# Minibinder design against an OmpR/PhoB-type domain

The target is a bacterial OmpR/PhoB-type domain-containing protein.

Target sequence: MKAPEGEGLIQLNQNGKKSIYYAPRKRMLSNGESRVRLSKQRSKLFSHLIAHPDEILSRTDVFRLLFPSTPLPENEYEAFKVLKLTTGIITQLRNKLKSVDPTLAESVKTIKGVGITYVPQAK

Starting binder sequence: MSERERFSEEARRKLESLLKKLEGSGDEAGELRSIIAELKEVLEGIDEDLAEVVEDLADEASSKSEKLRRQVKRELIIVIKYVLKRIERAMQ

A model of the two together, with the target as the first chain:
Amino acid sequence: MKAPEGEGLIQLNQNGKKSIYYAPRKRMLSNGESRVRLSKQRSKLFSHLIAHPDEILSRTDVFRLLFPSTPLPENEYEAFKVLKLTTGIITQLRNKLKSVDPTLAESVKTIKGVGITYVPQAK
Amino acid sequence: MSERERFSEEARRKLESLLKKLEGSGDEAGELRSIIAELKEVLEGIDEDLAEVVEDLADEASSKSEKLRRQVKRELIIVIKYVLKRIERAMQ
């Protein structure tokens, strides 16, 4: 599944009974019955993920994507603490996706010990 | 002292005050939202990306779920402590 040109309306569900759409510029997800707005940080992450399916992002990759102007501490223990912010963002993104369609959250997959990736829904 | 040093001291004192409020209070929704608003204002002059993260927490801070509000509190503490260490290093 490729990112749509121009960042317009993107269909996320190709095989479900409900069509699920994402409008990146409006940070809006819809299943036809309800609409959910993503925050700027959650939308930035999700937009990157759907544009680069099967790319694996470590917690550090997510941090650099979302916080390009924020230095990651050089101290290992402090960096670990700060990287926990990315865990929270990922969890809340999944929660928002789940509120639109329970199976949509499953498209953002955790690869244990490595990172996260986006696997478009087959159904 | 320089204006930059005075600004950094003012930001540090505000952040320490907010940290004390978080550590000394519970996870009541109104209190968390007030701290978020003040923290966001401080961060806009320091780190816009972190200010956005803090703003995002406002929704969860209003949650009826005590578990979510405790998570918000923990994340706010992480942000404040990180920024305090950044300020301390810049003042050396």

All structures and binding effects here are computed rather than measured, so they may be mistaken.

## Helix 4 near target Gln92

The first variant makes the binder substitution Glu75→Gln, and predicted binding is improved. Both side chains rest against target Leu85, but the amide adds a hydrogen bond to target Gln92, a plausible source of the gain. Elsewhere, binder Asp56 gains a backbone hydrogen bond to target Arg42, while some contacts with the target's Ser69–Pro71 loop fall away. This variant becomes the current lead.

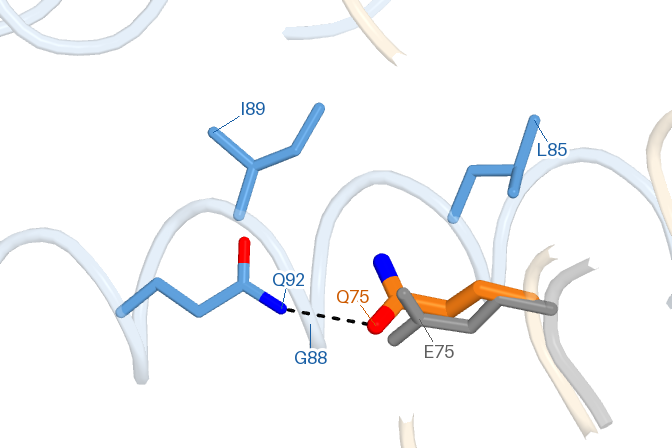
Binder Glu75→Gln, with the old side chain in gray, the new one in orange, and target Leu85, Gly88, Ile89 and Gln92 in blue. Here and below, any dashes link polar atoms that lie close in one sampled model; the discussion ignores those that don't recur across predictions.

## Along the faces of helices 3 and 4

Combining Asp49→Glu in helix 3 with Ile78→Tyr in helix 4 gives a large predicted loss. In the current lead, these positions touch target Phe67 and Leu85, respectively. The larger side chains may not fit, but the variant cannot be placed reliably on the target, and neither substitution can be singled out.

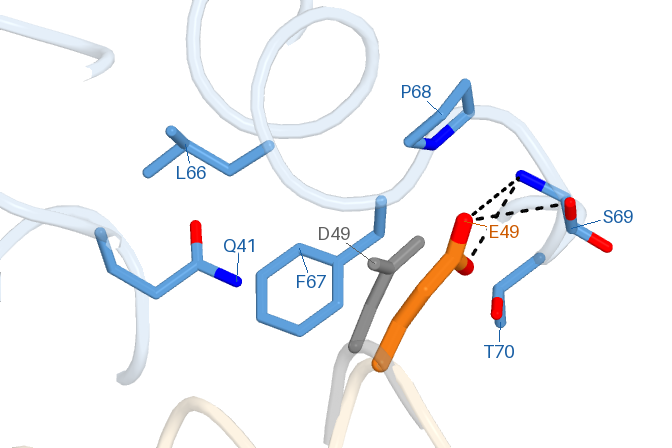
Binder Asp49→Glu with target Gln41, Phe67, Pro68 and Ser69.

With Asp56→Glu in helix 3, computed binding goes down. The longer acid keeps the hydrogen bond to target Ser39 and reaches target Gln41, but the backbone hydrogen bond to target Arg42 disappears. This exchange does not clearly explain the loss, and the binder keeps Asp56.

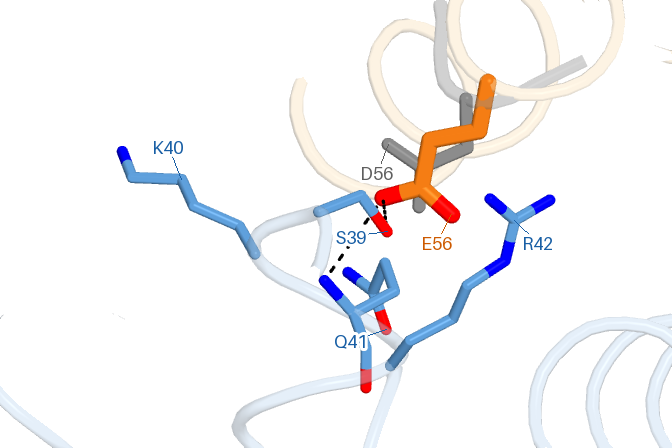
Binder Asp56→Glu beside target Ser39, Lys40, Gln41 and Arg42.

A variant with Leu50→Met and Glu60→Gln, both in helix 3, is far inferior by the score. The original leucine lies against target Phe67, and the glutamate forms a salt bridge with target Arg42. A neutral amide cannot preserve that charge pair, which may matter, but the modelled complex is too uncertain to show new contacts.

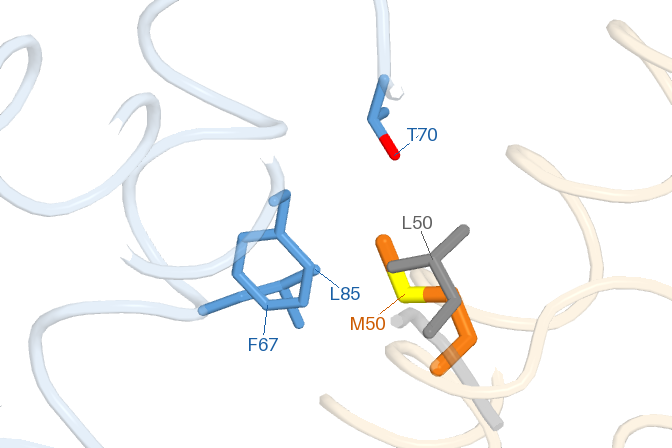
Binder Leu50→Met with target Phe67, Thr70 and Leu85.

The helix 4 pair Ile78→Val and Lys85→Ser underperforms badly in silico. Valine still touches target Leu85, as isoleucine does, whereas serine gives up the salt bridge to target Glu78 and finds no lasting partner. Shorter side chains may cover this surface less well, although their separate effects are unknown.

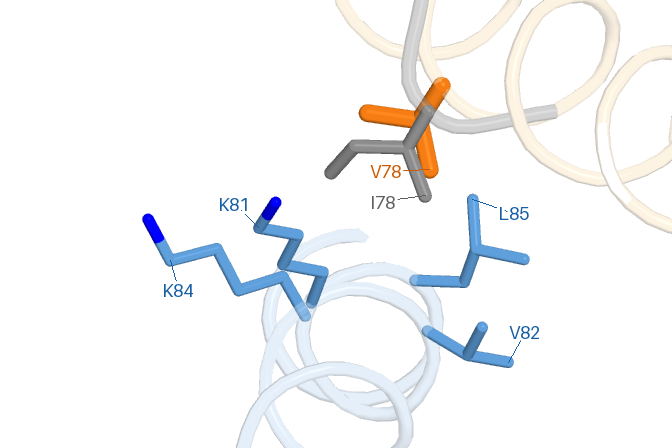
Binder Ile78→Val among target Lys81, Val82, Lys84 and Leu85.

Predicted binding is reduced by Val79→Met, also in helix 4. Valine sits against target Leu85, while methionine only grazes it, suggesting that a compact branched side chain fits better than a long flexible one. The current lead still carries only Glu75→Gln.

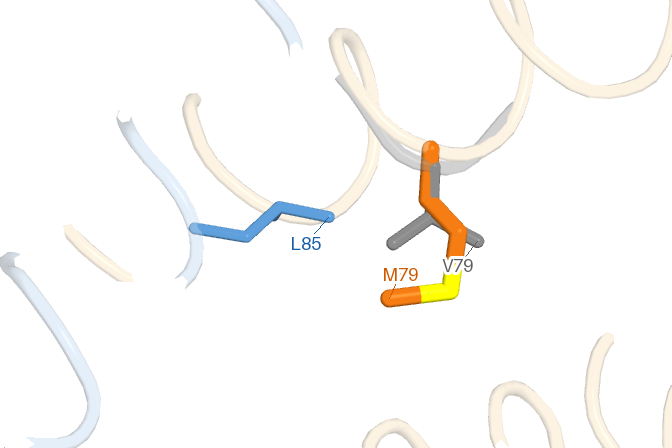
Binder Val79→Met next to target Leu85.

Pairing Val53→Tyr in helix 3 with Lys81→Glu in helix 4 produces a large predicted gain. Valine touches target Gln41 and Phe67; tyrosine spans target Phe67, Leu85 and Ile89 and hydrogen bonds to target Gln92. Binder Lys81 has no stable partner, but its replacement forms a salt bridge with the target's own Lys81. Broader hydrophobic coverage and better charge matching could both contribute. Both substitutions are carried forward in the current lead.

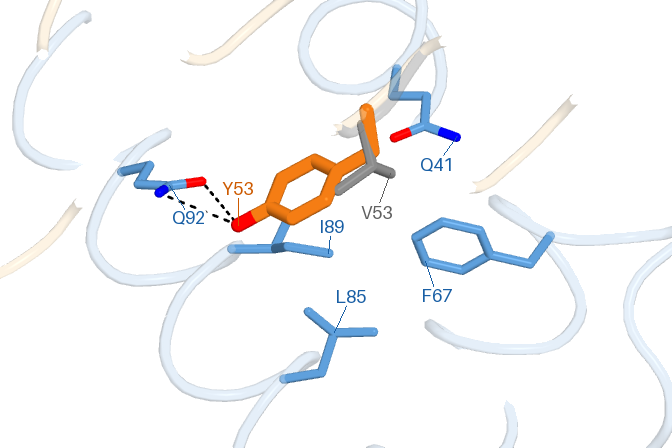
Binder Val53→Tyr with target Gln41, Phe67, Leu85, Ile89 and Gln92.

## Around target Arg42 and Glu78

Leu50→Met together with Asp56→Glu leaves predicted binding essentially unchanged. Methionine extends the contact with target Phe67 to target Phe63 and Leu85. Glutamate retains target Ser39 and adds hydrogen bonds to the backbone of target Lys40 and Gln41. Since Asp56→Glu alone is unfavorable in the earlier background, the two effects might offset each other. The extra contacts bring no net benefit, and neither substitution is kept.

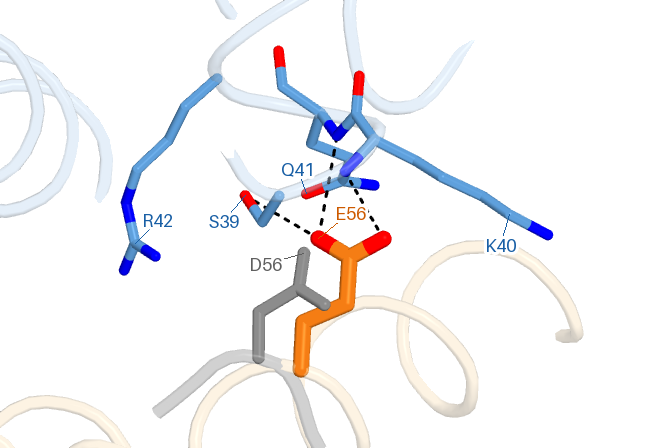
Binder Asp56→Glu along the target stretch from Ser39 to Arg42.

Computed binding goes down sharply with Glu60→Leu. The salt bridge to target Arg42 gives way to packing against target Gln92, and binder Tyr53 loses its hydrogen bond to that same glutamine. As a lone substitution, this is good evidence that the site favors an acid over a hydrophobic side chain, perhaps for the sake of both polar contacts.

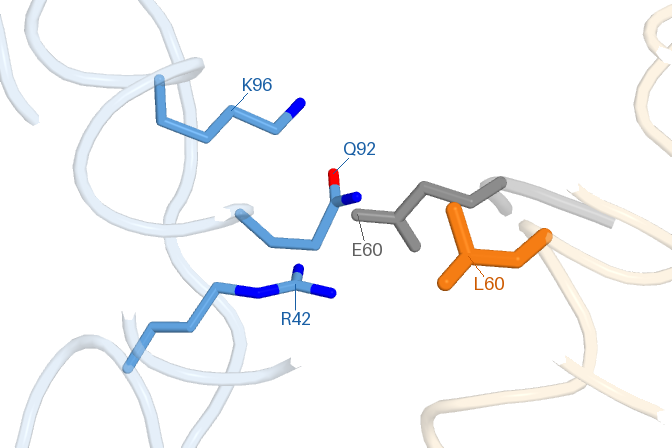
Binder Glu60→Leu with target Arg42, Gln92 and Lys96.

The Lys85→Arg variant is about level with the current lead by the score. Either side chain lies along target Tyr77 and Glu78, consistent with two long, basic residues doing the same job on helix 4. The binder retains lysine.

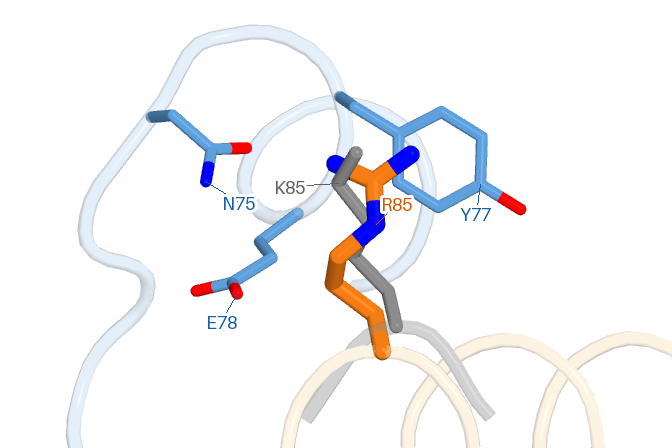
Binder Lys85→Arg near target Asn75, Tyr77 and Glu78.

When Glu60→Ile is joined by Arg86→Lys in helix 4, predicted binding is greatly reduced. Like leucine, isoleucine touches target Gln92 in place of bridging to target Arg42, and the hydrogen bond from binder Tyr53 is lost again. Lysine also drops arginine's contact with target Pro71. The resemblance to Glu60→Leu points toward position 60, though both substitutions may contribute.

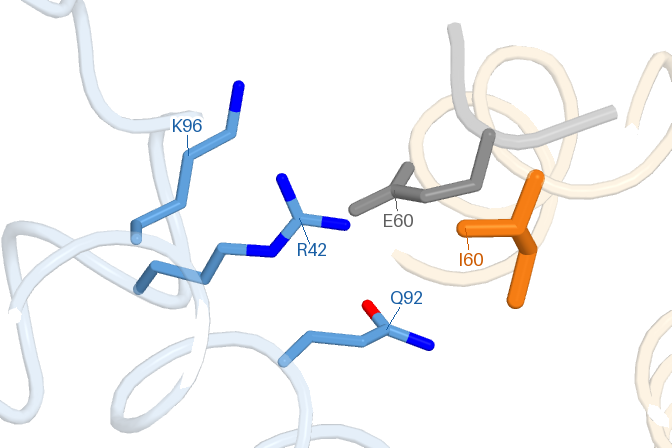
Binder Glu60→Ile shown with target Arg42, Gln92 and Lys96.

## Helix 4 beside target Lys81 and the Pro71 loop

Glu81→Ala makes little difference to computed binding. Alanine still touches target Lys81 but cannot form the salt bridge, so that charge pair appears dispensable. The earlier gain may therefore owe more to binder Tyr53, or to removing a binder lysine near a target lysine. Glu81 stays in the current lead.

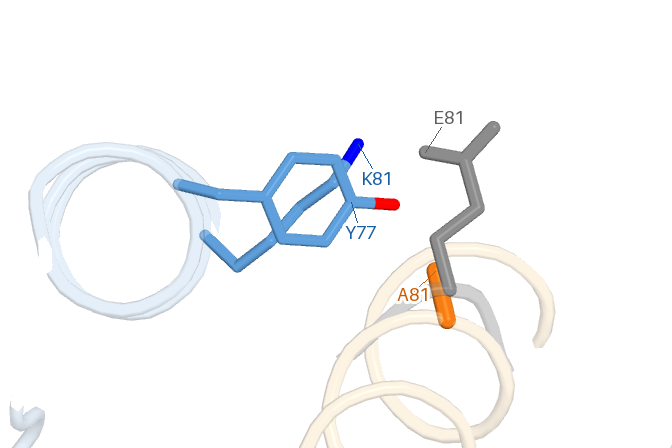
Binder Glu81→Ala beside target Tyr77 and Lys81.

A variant carrying Leu50→Met and Tyr82→Leu roughly matches the current lead in silico. Methionine adds target Phe63 to the existing Phe67 contact. At binder position 82, leucine preserves packing against target Glu78, Lys81 and Val82 but loses target Thr70 and the hydrogen bond to the backbone of target Pro71. Hydrophobic packing may be enough here, or methionine may compensate. The pair is not adopted.

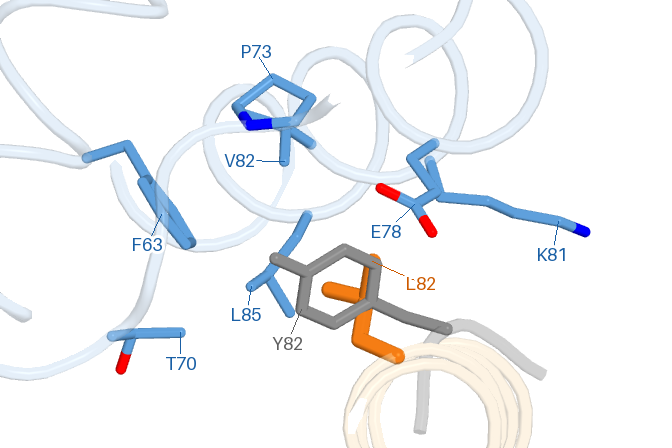
Binder Tyr82→Leu with target residues including Thr70, Glu78, Lys81 and Val82.

Tyr82→Arg, by itself, brings a large predicted loss. Arginine keeps the hydrogen bond to target Pro71 and the contact with target Val82, and adds a salt bridge to target Glu78. However, it loses tyrosine's packing against target Thr70, Glu78 and Lys81. Taken with the leucine variant, this suggests that nonpolar bulk matters more at this position than polar bonds.

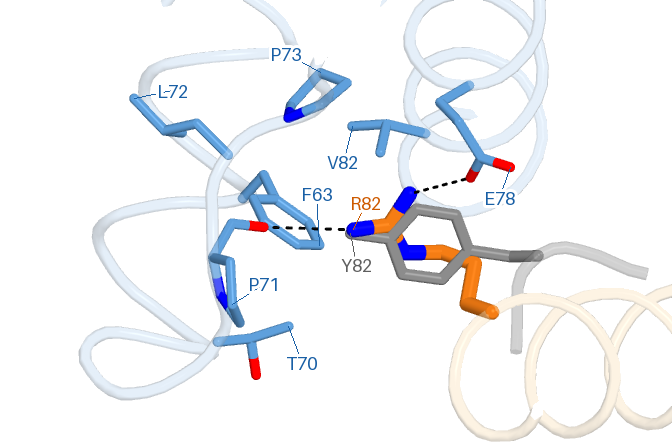
Binder Tyr82→Arg with target residues including Thr70, Pro71, Glu78 and Val82.

Predicted binding is about unchanged with Gln71→Asn and Arg86→Leu, toward opposite ends of helix 4. The shorter amide loses its hydrogen bond to target Asn95, while leucine takes over arginine's contact with target Pro71. Neither that bond nor the positive charge seems essential in this combination, and the current lead stands.

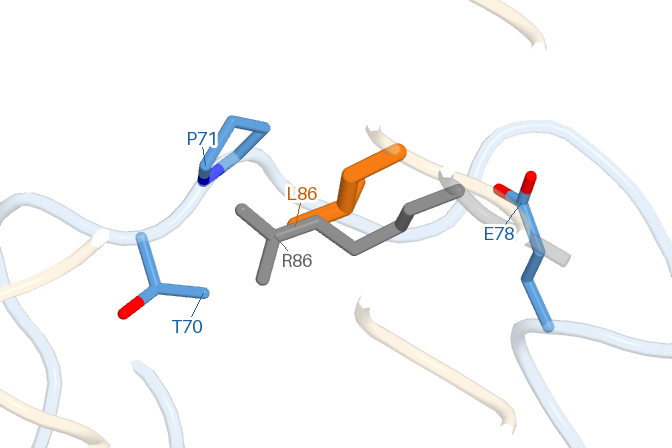
Binder Arg86→Leu near target Thr70, Pro71 and Glu78.

## Around target Gln41 and Leu85

The combination of Asp56→Asn and Gln75→Leu is markedly inferior by the score. Asparagine loses the hydrogen bond to target Ser39 and only brushes that region. Leucine touches target Leu85, but its side chain cannot reproduce glutamine's hydrogen bond to that residue's backbone in the current lead. Binder Tyr53 also loses its bond to target Gln92. The missing polar contacts probably account for the drop, which cannot be assigned to either substitution alone.

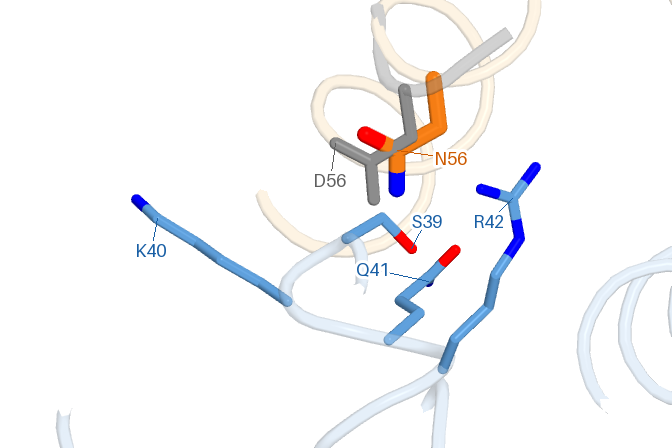
Binder Asp56→Asn with target Ser39, Lys40, Gln41 and Arg42.

With Tyr53→Ser and Lys85→Tyr, computed binding holds about steady. Serine still touches target Phe67 and hydrogen bonds to target Gln41, but gives up target Leu85, Ile89 and Gln92. The new tyrosine lies against target Pro73 and Glu78, where lysine meets target Tyr77 and Glu78. These contacts may make up for the missing ring at binder position 53, although they do not settle the question. Neither substitution is retained.

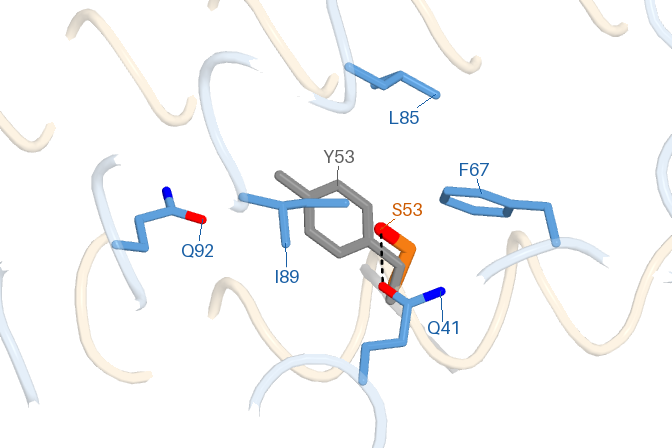
Binder Tyr53→Ser with target Gln41, Phe67, Leu85, Ile89 and Gln92.

## The whole interface

The best design overall carries Val53→Tyr, Glu75→Gln and Lys81→Glu. It far outperforms the starting binder in silico, and its interface is modelled with confidence.

Final binder sequence: MSERERFSEEARRKLESLLKKLEGSGDEAGELRSIIAELKEVLEGIDEDLAEYVEDLADEASSKSEKLRRQVKRQLIIVIEYVLKRIERAMQ

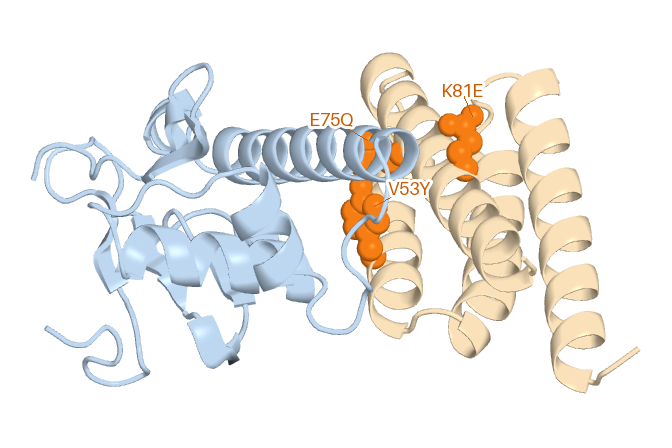
The final complex, with the target in pale blue, the binder in pale orange, and side chains that differ from the start as orange spheres.

The predictions favor a binder that covers target Phe67, Val82 and Leu85 and surrounds that packing with well-matched polar groups. On binder helix 3, the clearest preference is for Glu60 opposite target Arg42, with Asp56 the safest choice beside target Ser39. Binder Tyr53 offers both broad packing and a hydrogen bond, although serine is tolerated there alongside binder Tyr85.

On helix 4, the predictions favor glutamine at 75, compact valine at 79 and a bulky, largely nonpolar residue at 82. Isoleucine is the cautious choice at 78, where replacements are tested only in pairs. Position 81 accepts glutamate or alanine, and position 85 appears to suit side chains large enough to reach target Glu78.

The changes to avoid, by these predictions, are removing the acid at binder position 60, placing arginine at 82 or methionine at 79, shortening 78 and 85 together, and giving up the hydrogen bonds at 56 and 75 together. The paired enlargement of 49 and 78 is also strongly disfavored.